Student: How does an antibody grip a surface where aromatic rings and aliphatic side chains lie among hydroxyls and charges of both signs? That is the problem at this site on Paim-2, an alpha-amylase inhibitor from Streptomyces.

The target sequence is: SDASEPAPACVVMYESWRYTTAANNCADTVSVSVAYQDGATGPCATLPPGAVTTVGEGYLGEHGHPDHLALCPSS

The starting Fv is: VH: QVQLVQSGAEVKKPGASVKVSCKASGYNFIFYDINWVRQAPGQGLEWMGDIYLIDGETQYDKKFQGRVTMTRDTSISTAYMELSRLRSDDTAVYYCARIPIDDYLDLGMDVWGQGTTVTVSS VL: DIQMTQSPSFLSASVGDRVTITCRASQGIHSFVAWYQQKPEKAPKRLIYAATNLQSGVPSRFSGSGSGTEFTLTISSLQPEDFATYYCQQISSLDITFGQGTKLEIK

Modelled complex:
Amino acid sequence: SDASEPAPACVVMYESWRYTTAANNCADTVSVSVAYQDGATGPCATLPPGAVTTVGEGYLGEHGHPDHLALCPSS
Amino acid sequence: QVQLVQSGAEVKKPGASVKVSCKASGYNFIFYDINWVRQAPGQGLEWMGDIYLIDGETQYDKKFQGRVTMTRDTSISTAYMELSRLRSDDTAVYYCARIPIDDYLDLGMDVWGQGTTVTVSS
Amino acid sequence: DIQMTQSPSFLSASVGDRVTITCRASQGIHSFVAWYQQKPEKAPKRLIYAATNLQSGVPSRFSGSGSGTEFTLTISSLQPEDFATYYCQQISSLDITFGQGTKLEIK
Repeated sequence: SDASEPAPACVVMYESWRYTTAANNCADTVSVSVAYQDGATGPCATLPPGAVTTVGEGYLGEHGHPDHLALCPSS
Repeated sequence: QVQLVQSGAEVKKPGASVKVSCKASGYNFIFYDINWVRQAPGQGLEWMGDIYLIDGETQYDKKFQGRVTMTRDTSISTAYMELSRLRSDDTAVYYCARIPIDDYLDLGMDVWGQGTTVTVSS
Repeated sequence: DIQMTQSPSFLSASVGDRVTITCRASQGIHSFVAWYQQKPEKAPKRLIYAATNLQSGVPSRFSGSGSGTEFTLTISSLQPEDFATYYCQQISSLDITFGQGTKLEIK
């Protein structure tokens, strides 16, 4: 299957038991989604510089541990 | 010397609100969720909800939805729980407790505050 | 909503006895169970996490077992300081819930 381009390293993923969060430490706005180890993906979130937001379920959720953040097209 | 220190006892009338604080020290505040648990006299422990300190996201038990608000101020390592429209059956000890956000095996409330007694009487 | 049903609610035992407390989940929760001890007018203290792991500083007479839906806390030789109320707790993506508690009193 096609994999989305990985998010830049300045976008940090925080993994927790209930939430997966993304922090945009980049200078530009980025749009990212979480990609889980089971192949599932979360919805696309647009983060301005400095934003921190929940992007999906944590590792006790339906899809287990997240793997990485991927770039996604925003609408 | 990890600890959670809560604000002092409160006496309230029915219909009022109460706001309890929980100040953390000795650890990195944002890497643990803060949970609120209450215990009515002679009764068991009742989970009220939690706040994810990285982004402020909250989840509340259905029983308290619409009456409880959980917030935090990361600059002073303090979490808050506010319960509105108090009733006499809200008389209880209210605890804050932490859960690590990223410790796959070590889940649960390892450190608790000392408790805050809230008495609701006419 | 995951319910935790704890039994017995009340237990009378003597020093030196072996005590077993059971907690049943309304659906499978793997091993995401913690056990707590609470003495009067004190905050709870965690004894066991992930169903079987002993918290540092907790005496080895305490042990936990179980997975899926049924979990037990065992005290192998009851000591005077063990008379307290015990709670199980589940942690899931849905919620956090406690059992109703087991009050352990001296016989």

Tutor: It has to cover nonpolar surface without stranding polar groups away from water or a partner. The structures and binding effects we discuss may be plausible, but all are computed rather than measured. Numbering runs sequentially along each chain, not by an antibody scheme. The starting Fv has no reliably predicted position on the target.

Student: What does heavy I101Y/light F32W do?

Tutor: It is predicted to be tolerated, with no real change, so we keep the starting design. Both replacements add aromatic bulk, in CDR-H3 and CDR-L1, but the binding mode remains too uncertain to interpret.

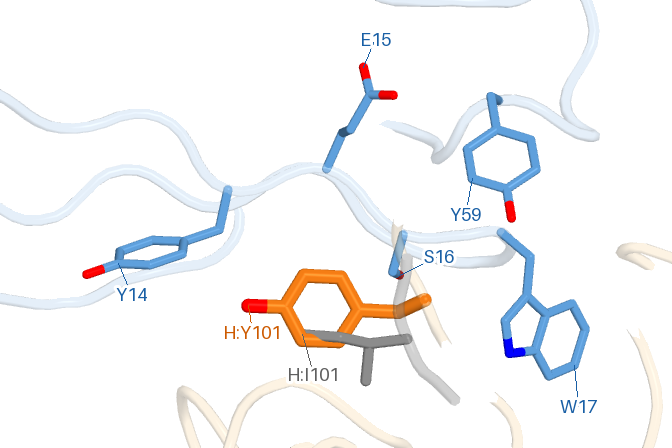
Heavy I101Y is shown near target S16, W17 and Y59, with the old side chain gray, the new one orange and target residues blue. Throughout, dashed lines are the polar contacts of just the one model drawn; the text follows the consensus of the predictions, so the two can differ.

Student: And heavy Y52N/D55N?

Tutor: That pair is predicted to be damaging. CDR-H2 gives up a ring and a negative charge for two small amides. Neither parent nor mutant docks convincingly, so contacts cannot tell us why.

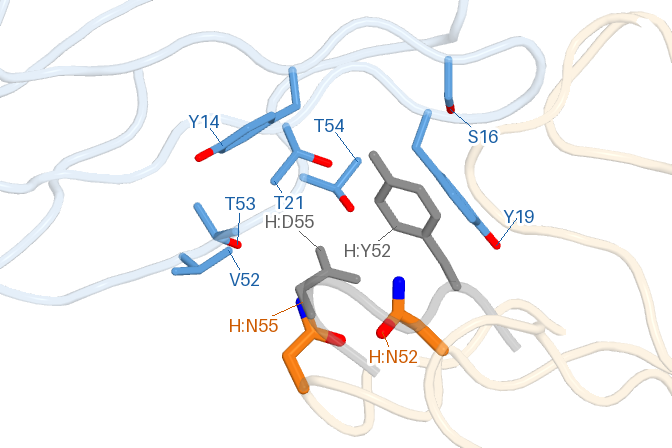
Heavy Y52N/D55N appears with target Y19, T21, V52 and T54.

Student: What about heavy Y52D/I101S?

Tutor: The prediction is again damaging. Both side chains become smaller and more polar, which might remove useful packing surface, though there is no dependable complex to support that reading.

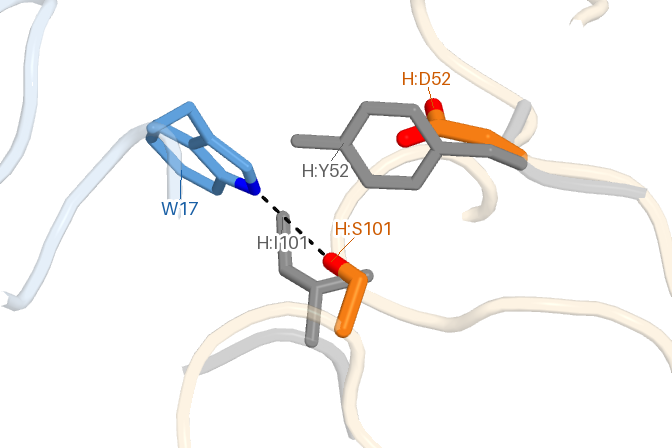
Heavy Y52D/I101S is drawn with target W17, the old binder laid onto the new pose.

Student: How does heavy D103F/L107Y fare?

Tutor: It is predicted to be tolerated but brings no gain, and is not kept. Two extra rings in CDR-H3 leave the antibody's placement unresolved.

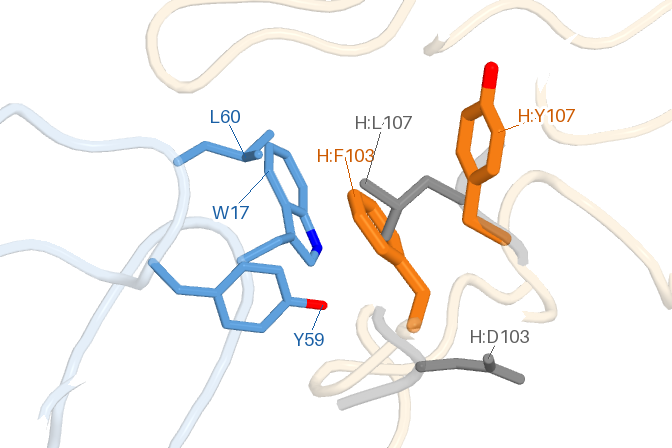
Heavy D103F/L107Y is shown with target W17, Y59 and L60.

Student: And heavy D55N/light L94Y?

Tutor: This mutant is predicted to be advantageous and becomes the working design. A defined complex emerges, although heavy N55 in CDR-H2 only grazes target T21, V52 and T54, and light Y94 in CDR-L3 just brushes target R18 and E57. A neutral amide may be easier to shield from water than a carboxylate, but such faint contacts explain little, and neither replacement can be credited alone.

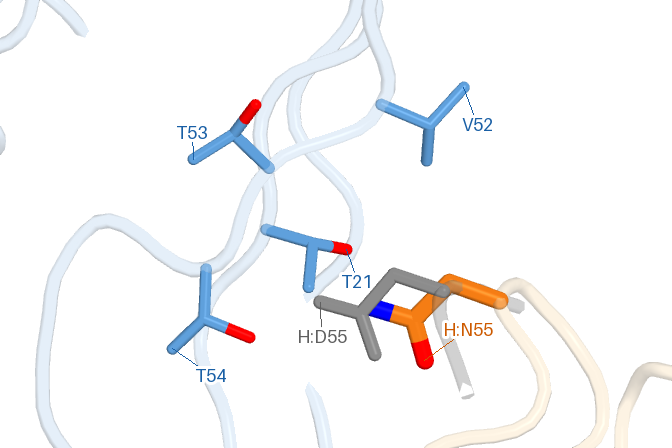
Heavy D55N is shown beside target T21, V52, T53 and T54.

Student: From there, what does heavy I101Y/Y104W give?

Tutor: A result predicted to be damaging. Heavy I101 rests against target S16, makes a backbone-to-backbone hydrogen bond with W17, and bonds through its backbone to Y59. Tyrosine loses the W17 bond, perhaps because its bulk shifts CDR-H3. Heavy W104 meets target Y59 and H65, as its predecessor does.

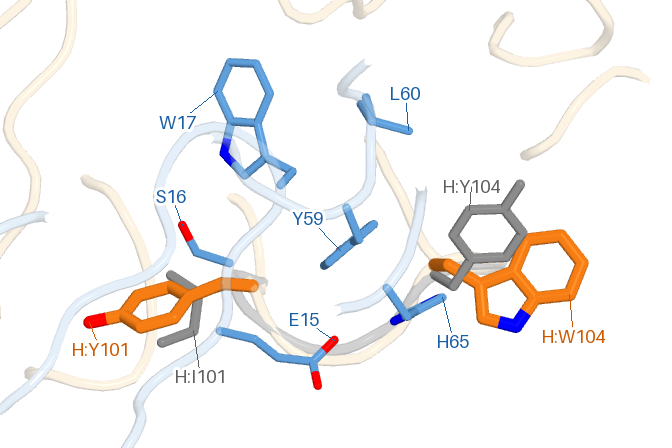
Heavy I101Y/Y104W appears with target S16, W17, Y59 and H65.

Student: What happens with heavy Y52E/Y104P?

Tutor: It is predicted to be damaging, and the docking becomes uncertain. In the working design, heavy Y52 lies against target S16, Y19 and T21 and hydrogen-bonds to T21, while heavy Y104 contacts target Y59 and H65. Both rings go at once, so their effects cannot be separated.

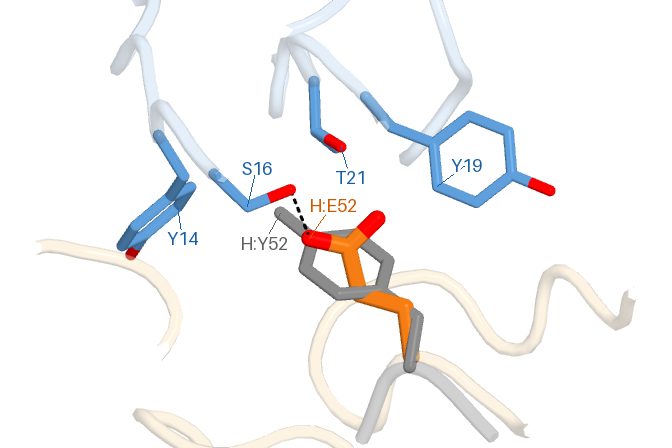
Heavy Y52E is drawn with target Y14, S16, Y19 and T21.

Student: And heavy Y104P/light S93Q?

Tutor: That combination is predicted to be advantageous, and both replacements join the working design. Heavy P104 still touches target Y59 and H65. Light Q93 in CDR-L3 keeps serine's backbone hydrogen bond to target R18 and its contact with L60, and also reaches G61. Proline may stiffen CDR-H3 while the longer glutamine covers more surface. Since proline is acceptable here, glutamate looks the likelier culprit in the previous mutant.

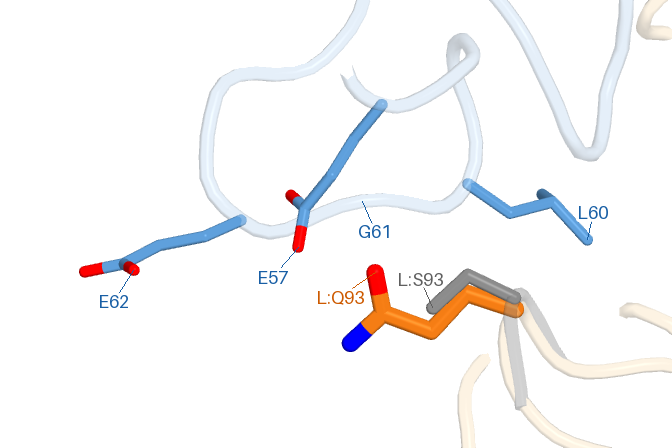
Light S93Q is shown with target E57, L60, G61 and E62.

Student: What about heavy Y52E/light I96L?

Tutor: It is predicted to be severely damaging, leaving no trustworthy complex. Besides removing the heavy Y52 ring, it alters a CDR-L3 residue that touches target W17. Leucine matches isoleucine in size but branches differently, which could matter against a rigid indole.

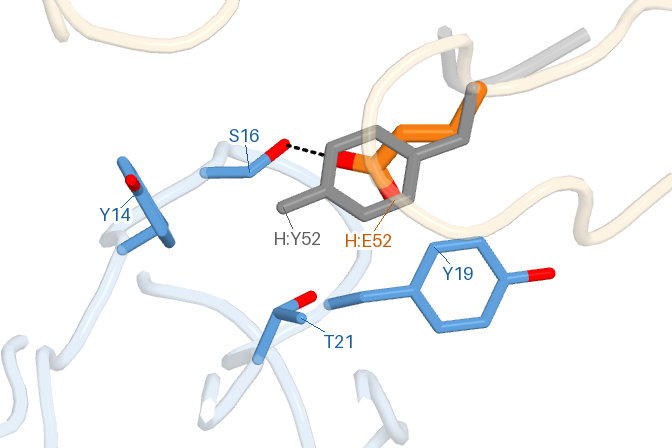
Heavy Y52E appears among target Y14, S16, Y19 and T21.

Student: How does heavy N55L/D102Y turn out?

Tutor: Strongly damaging, by prediction. Heavy L55 exchanges a hydrogen bond to target T54 for packing against V52 and T53. In CDR-H3, heavy Y102 still touches target E15 and removes the aspartate's close approach of like charges. That sounds helpful, yet any relief is apparently outweighed, and the contacts do not account for so large a loss.

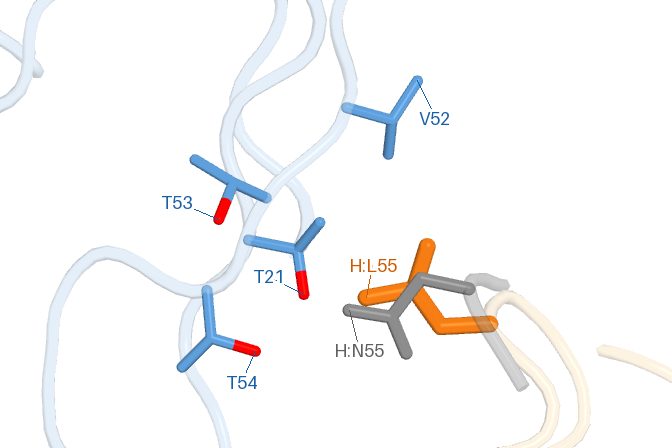
Heavy N55L is drawn beside target T21, V52, T53 and T54.

Student: And heavy D33T/Y52E?

Tutor: This one is predicted to be damaging. In CDR-H1, heavy T33 touches target W17 where aspartate hydrogen-bonds to it. Heavy E52 bonds to target S16 and still meets Y19, but loses T21. Nearby, heavy N55 and E57 both lose hydrogen bonds to target T54, with N55 bonding to target T21 instead. The new polar contacts seem a poor exchange for the old arrangement.

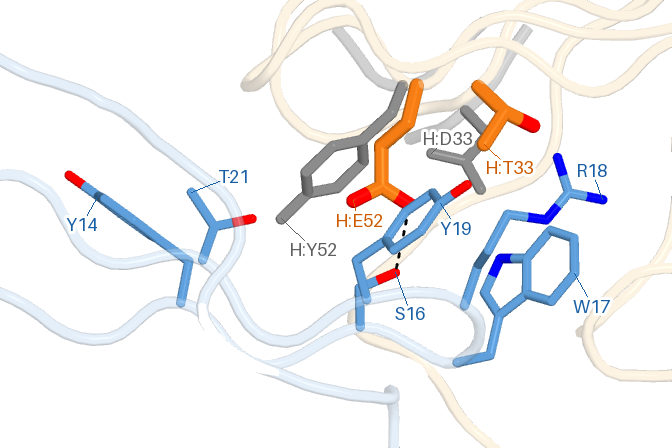
Heavy D33T/Y52E is shown with target S16, W17, Y19 and T21.

Student: What does heavy Y52E/light I91L do?

Tutor: It too is predicted to be damaging. Light L91 in CDR-L3 preserves the contact with target W17. Heavy E52 again bonds to target S16 and leaves T21, and heavy N55 switches its bond from target T54 to T21. The recurring pattern points toward the glutamate, without isolating it.

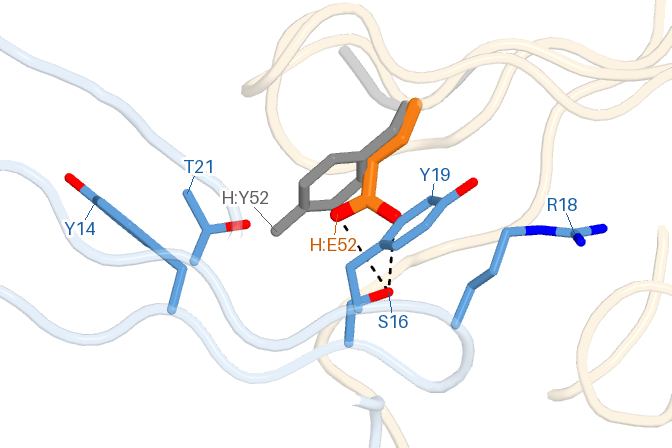
Heavy Y52E is shown with target S16, R18, Y19 and T21.

Student: And heavy Y52E/D102T?

Tutor: The predicted effect is severely damaging. Heavy E52 behaves as before, while heavy T102 has no lasting contact with the target. The loss exceeds those of the previous two mutants, suggesting that heavy D102 contributes something despite lying near target E15.

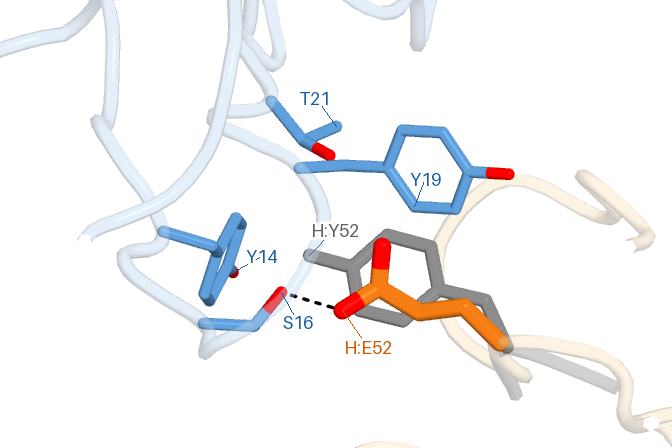
Target Y14, S16, Y19 and T21 are drawn around heavy Y52E.

Student: What about heavy I54L/light I96L?

Tutor: It is predicted to be strongly damaging, and the binding mode dissolves into uncertainty. Heavy I54 in CDR-H2 normally touches target Y14, and light I96 touches target W17. Only branching changes, so shape probably matters beyond hydrophobicity. Light I96L has now accompanied two large losses, though never alone.

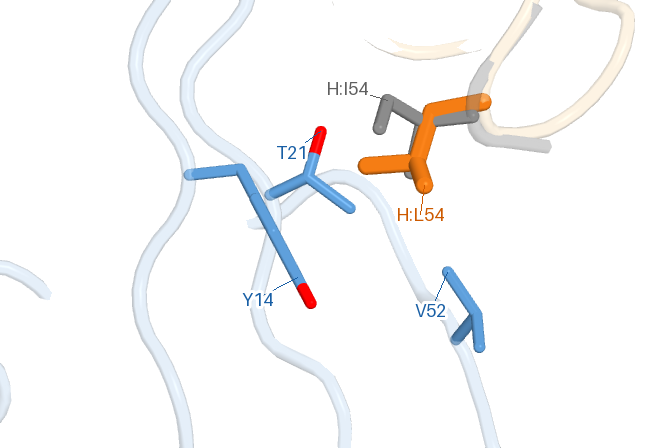
Heavy I54L appears with target Y14, T21 and V52.

Student: How does heavy D33F/Y52F fare?

Tutor: It is predicted to be strongly advantageous and becomes the working design. Heavy F33 gives up aspartate's hydrogen bond to target W17 and lies against W17, R18 and Y19. Heavy F52 keeps target Y19 and T21, without the S16 contact or the hydroxyl's bond to T21. Elsewhere, the heavy P100 backbone gains a hydrogen bond to target W17 and heavy D102 gains one to target Y59, while heavy N55 loses its bond to target T54 and heavy P104 leaves target Y59. Two nonpolar rings plausibly suit this aromatic stretch, but the credit belongs to the pair.

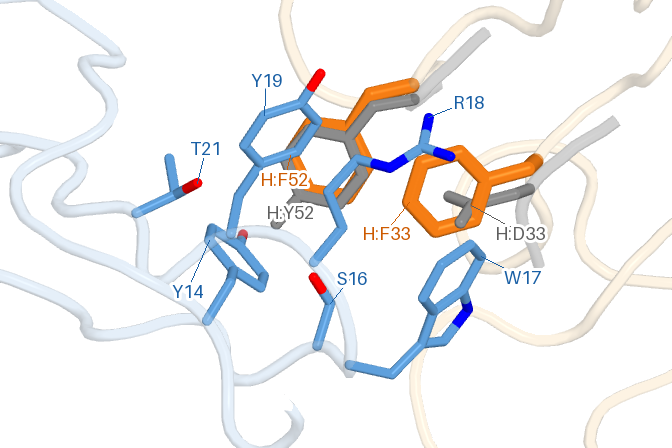
Heavy D33F/Y52F is drawn with target W17, R18, Y19 and T21.

Student: And heavy D50K/D102S?

Tutor: That is predicted to be severely damaging, with no reliable docking left. Heavy D50 in CDR-H2 forms a salt bridge with target R18, so lysine would set one positive charge against another. Serine also removes the heavy D102 side chain, which engages target Y59. Either could contribute.

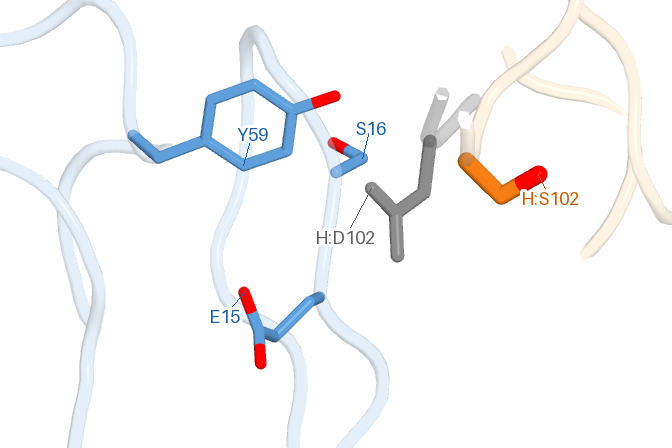
Heavy D102S is shown with target E15, S16 and Y59, the mutant laid onto the earlier design's pose.

Student: What happens with heavy N55T/I101H?

Tutor: The mutant is predicted to be damaging. Heavy N55 rests on target V52, whereas threonine only skims V52 and T21. Heavy H101 keeps the target S16 and W17 contacts and adds a hydrogen bond to the E15 backbone. However, heavy F52 loses target T21 and heavy D102 loses its bond to target Y59, so the added bond may come at its neighbours' expense.

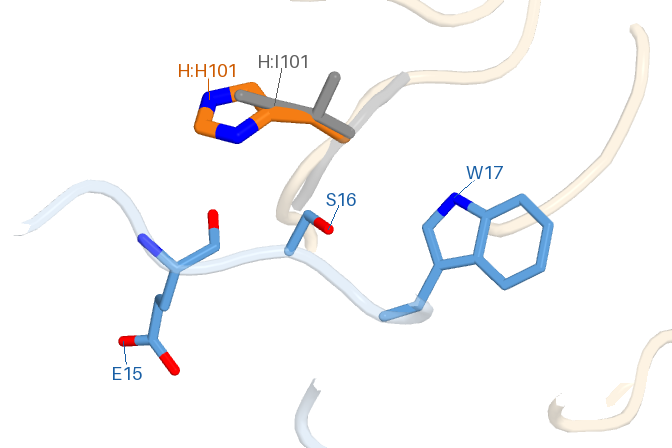
Heavy I101H appears beside target E15, S16 and W17.

Student: And heavy E57L/I101L?

Tutor: Also damaging, according to the prediction. Heavy L57 in CDR-H2 touches target Y19 and T54 but cannot make glutamate's hydrogen bond to T54, although heavy N55 regains one there while leaving target V52. Heavy L101 keeps the backbone bond with target W17 but loses S16, hinting that isoleucine's branching fits better.

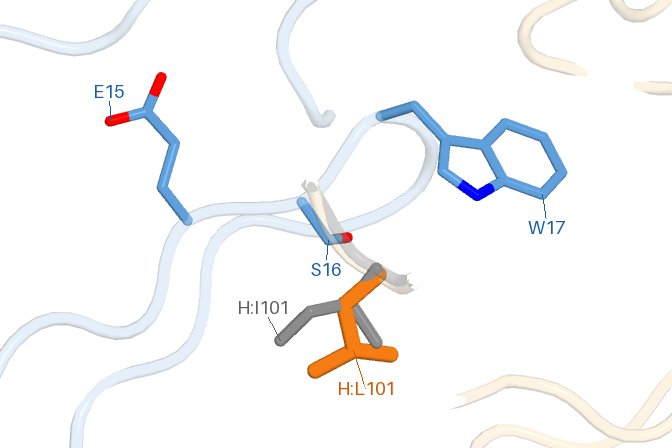
Heavy I101L is drawn with target E15, S16 and W17.

Student: Which design comes out best overall?

Tutor: The one carrying heavy D33F/Y52F/D55N/Y104P and light S93Q/L94Y. It is predicted to be far better than the start, with a confidently modelled interface.

Its sequence is: VH: QVQLVQSGAEVKKPGASVKVSCKASGYNFIFYFINWVRQAPGQGLEWMGDIFLINGETQYDKKFQGRVTMTRDTSISTAYMELSRLRSDDTAVYYCARIPIDDPLDLGMDVWGQGTTVTVSS VL: DIQMTQSPSFLSASVGDRVTITCRASQGIHSFVAWYQQKPEKAPKRLIYAATNLQSGVPSRFSGSGSGTEFTLTISSLQPEDFATYYCQQISQYDITFGQGTKLEIK

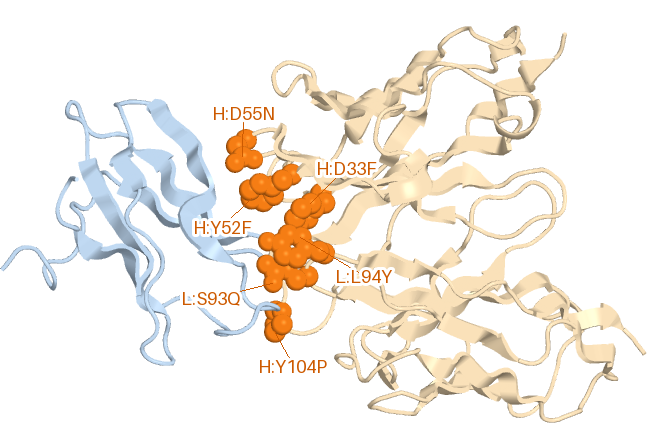
The whole final complex is shown with the target pale blue, the binder pale orange and side chains that differ from the start as orange spheres.

Student: So what does this target want from a binder?

Tutor: The predictions favor nonpolar cover for the target's W17, R18 and Y19, secured by selected polar contacts. Heavy F33, I99 and L107 and light I91 surround target W17, while the backbones of heavy P100 and I101 hydrogen-bond to it. Heavy F52 supplies a ring against target Y19 and T21. Target R18 takes an acidic partner in heavy D50 and hydrogen bonds from light Q93.

Around that centre, heavy F31 and I54 cover target Y14, and light H30 and F32 cover target L60. The favored polar residues are an amide at heavy 55, glutamate at heavy 57 bonding to target T54, and aspartate at heavy 102 bonding to target Y59. Proline suits heavy 104.

The predictions argue against small polar or acidic residues at heavy 52, a positive charge at heavy 50, and replacing heavy D102 merely because a like charge is near. They also favor keeping isoleucine at heavy 54, heavy 101 and light 96, even over leucine. Because every mutant carries two replacements, these preferences for single positions remain inferences.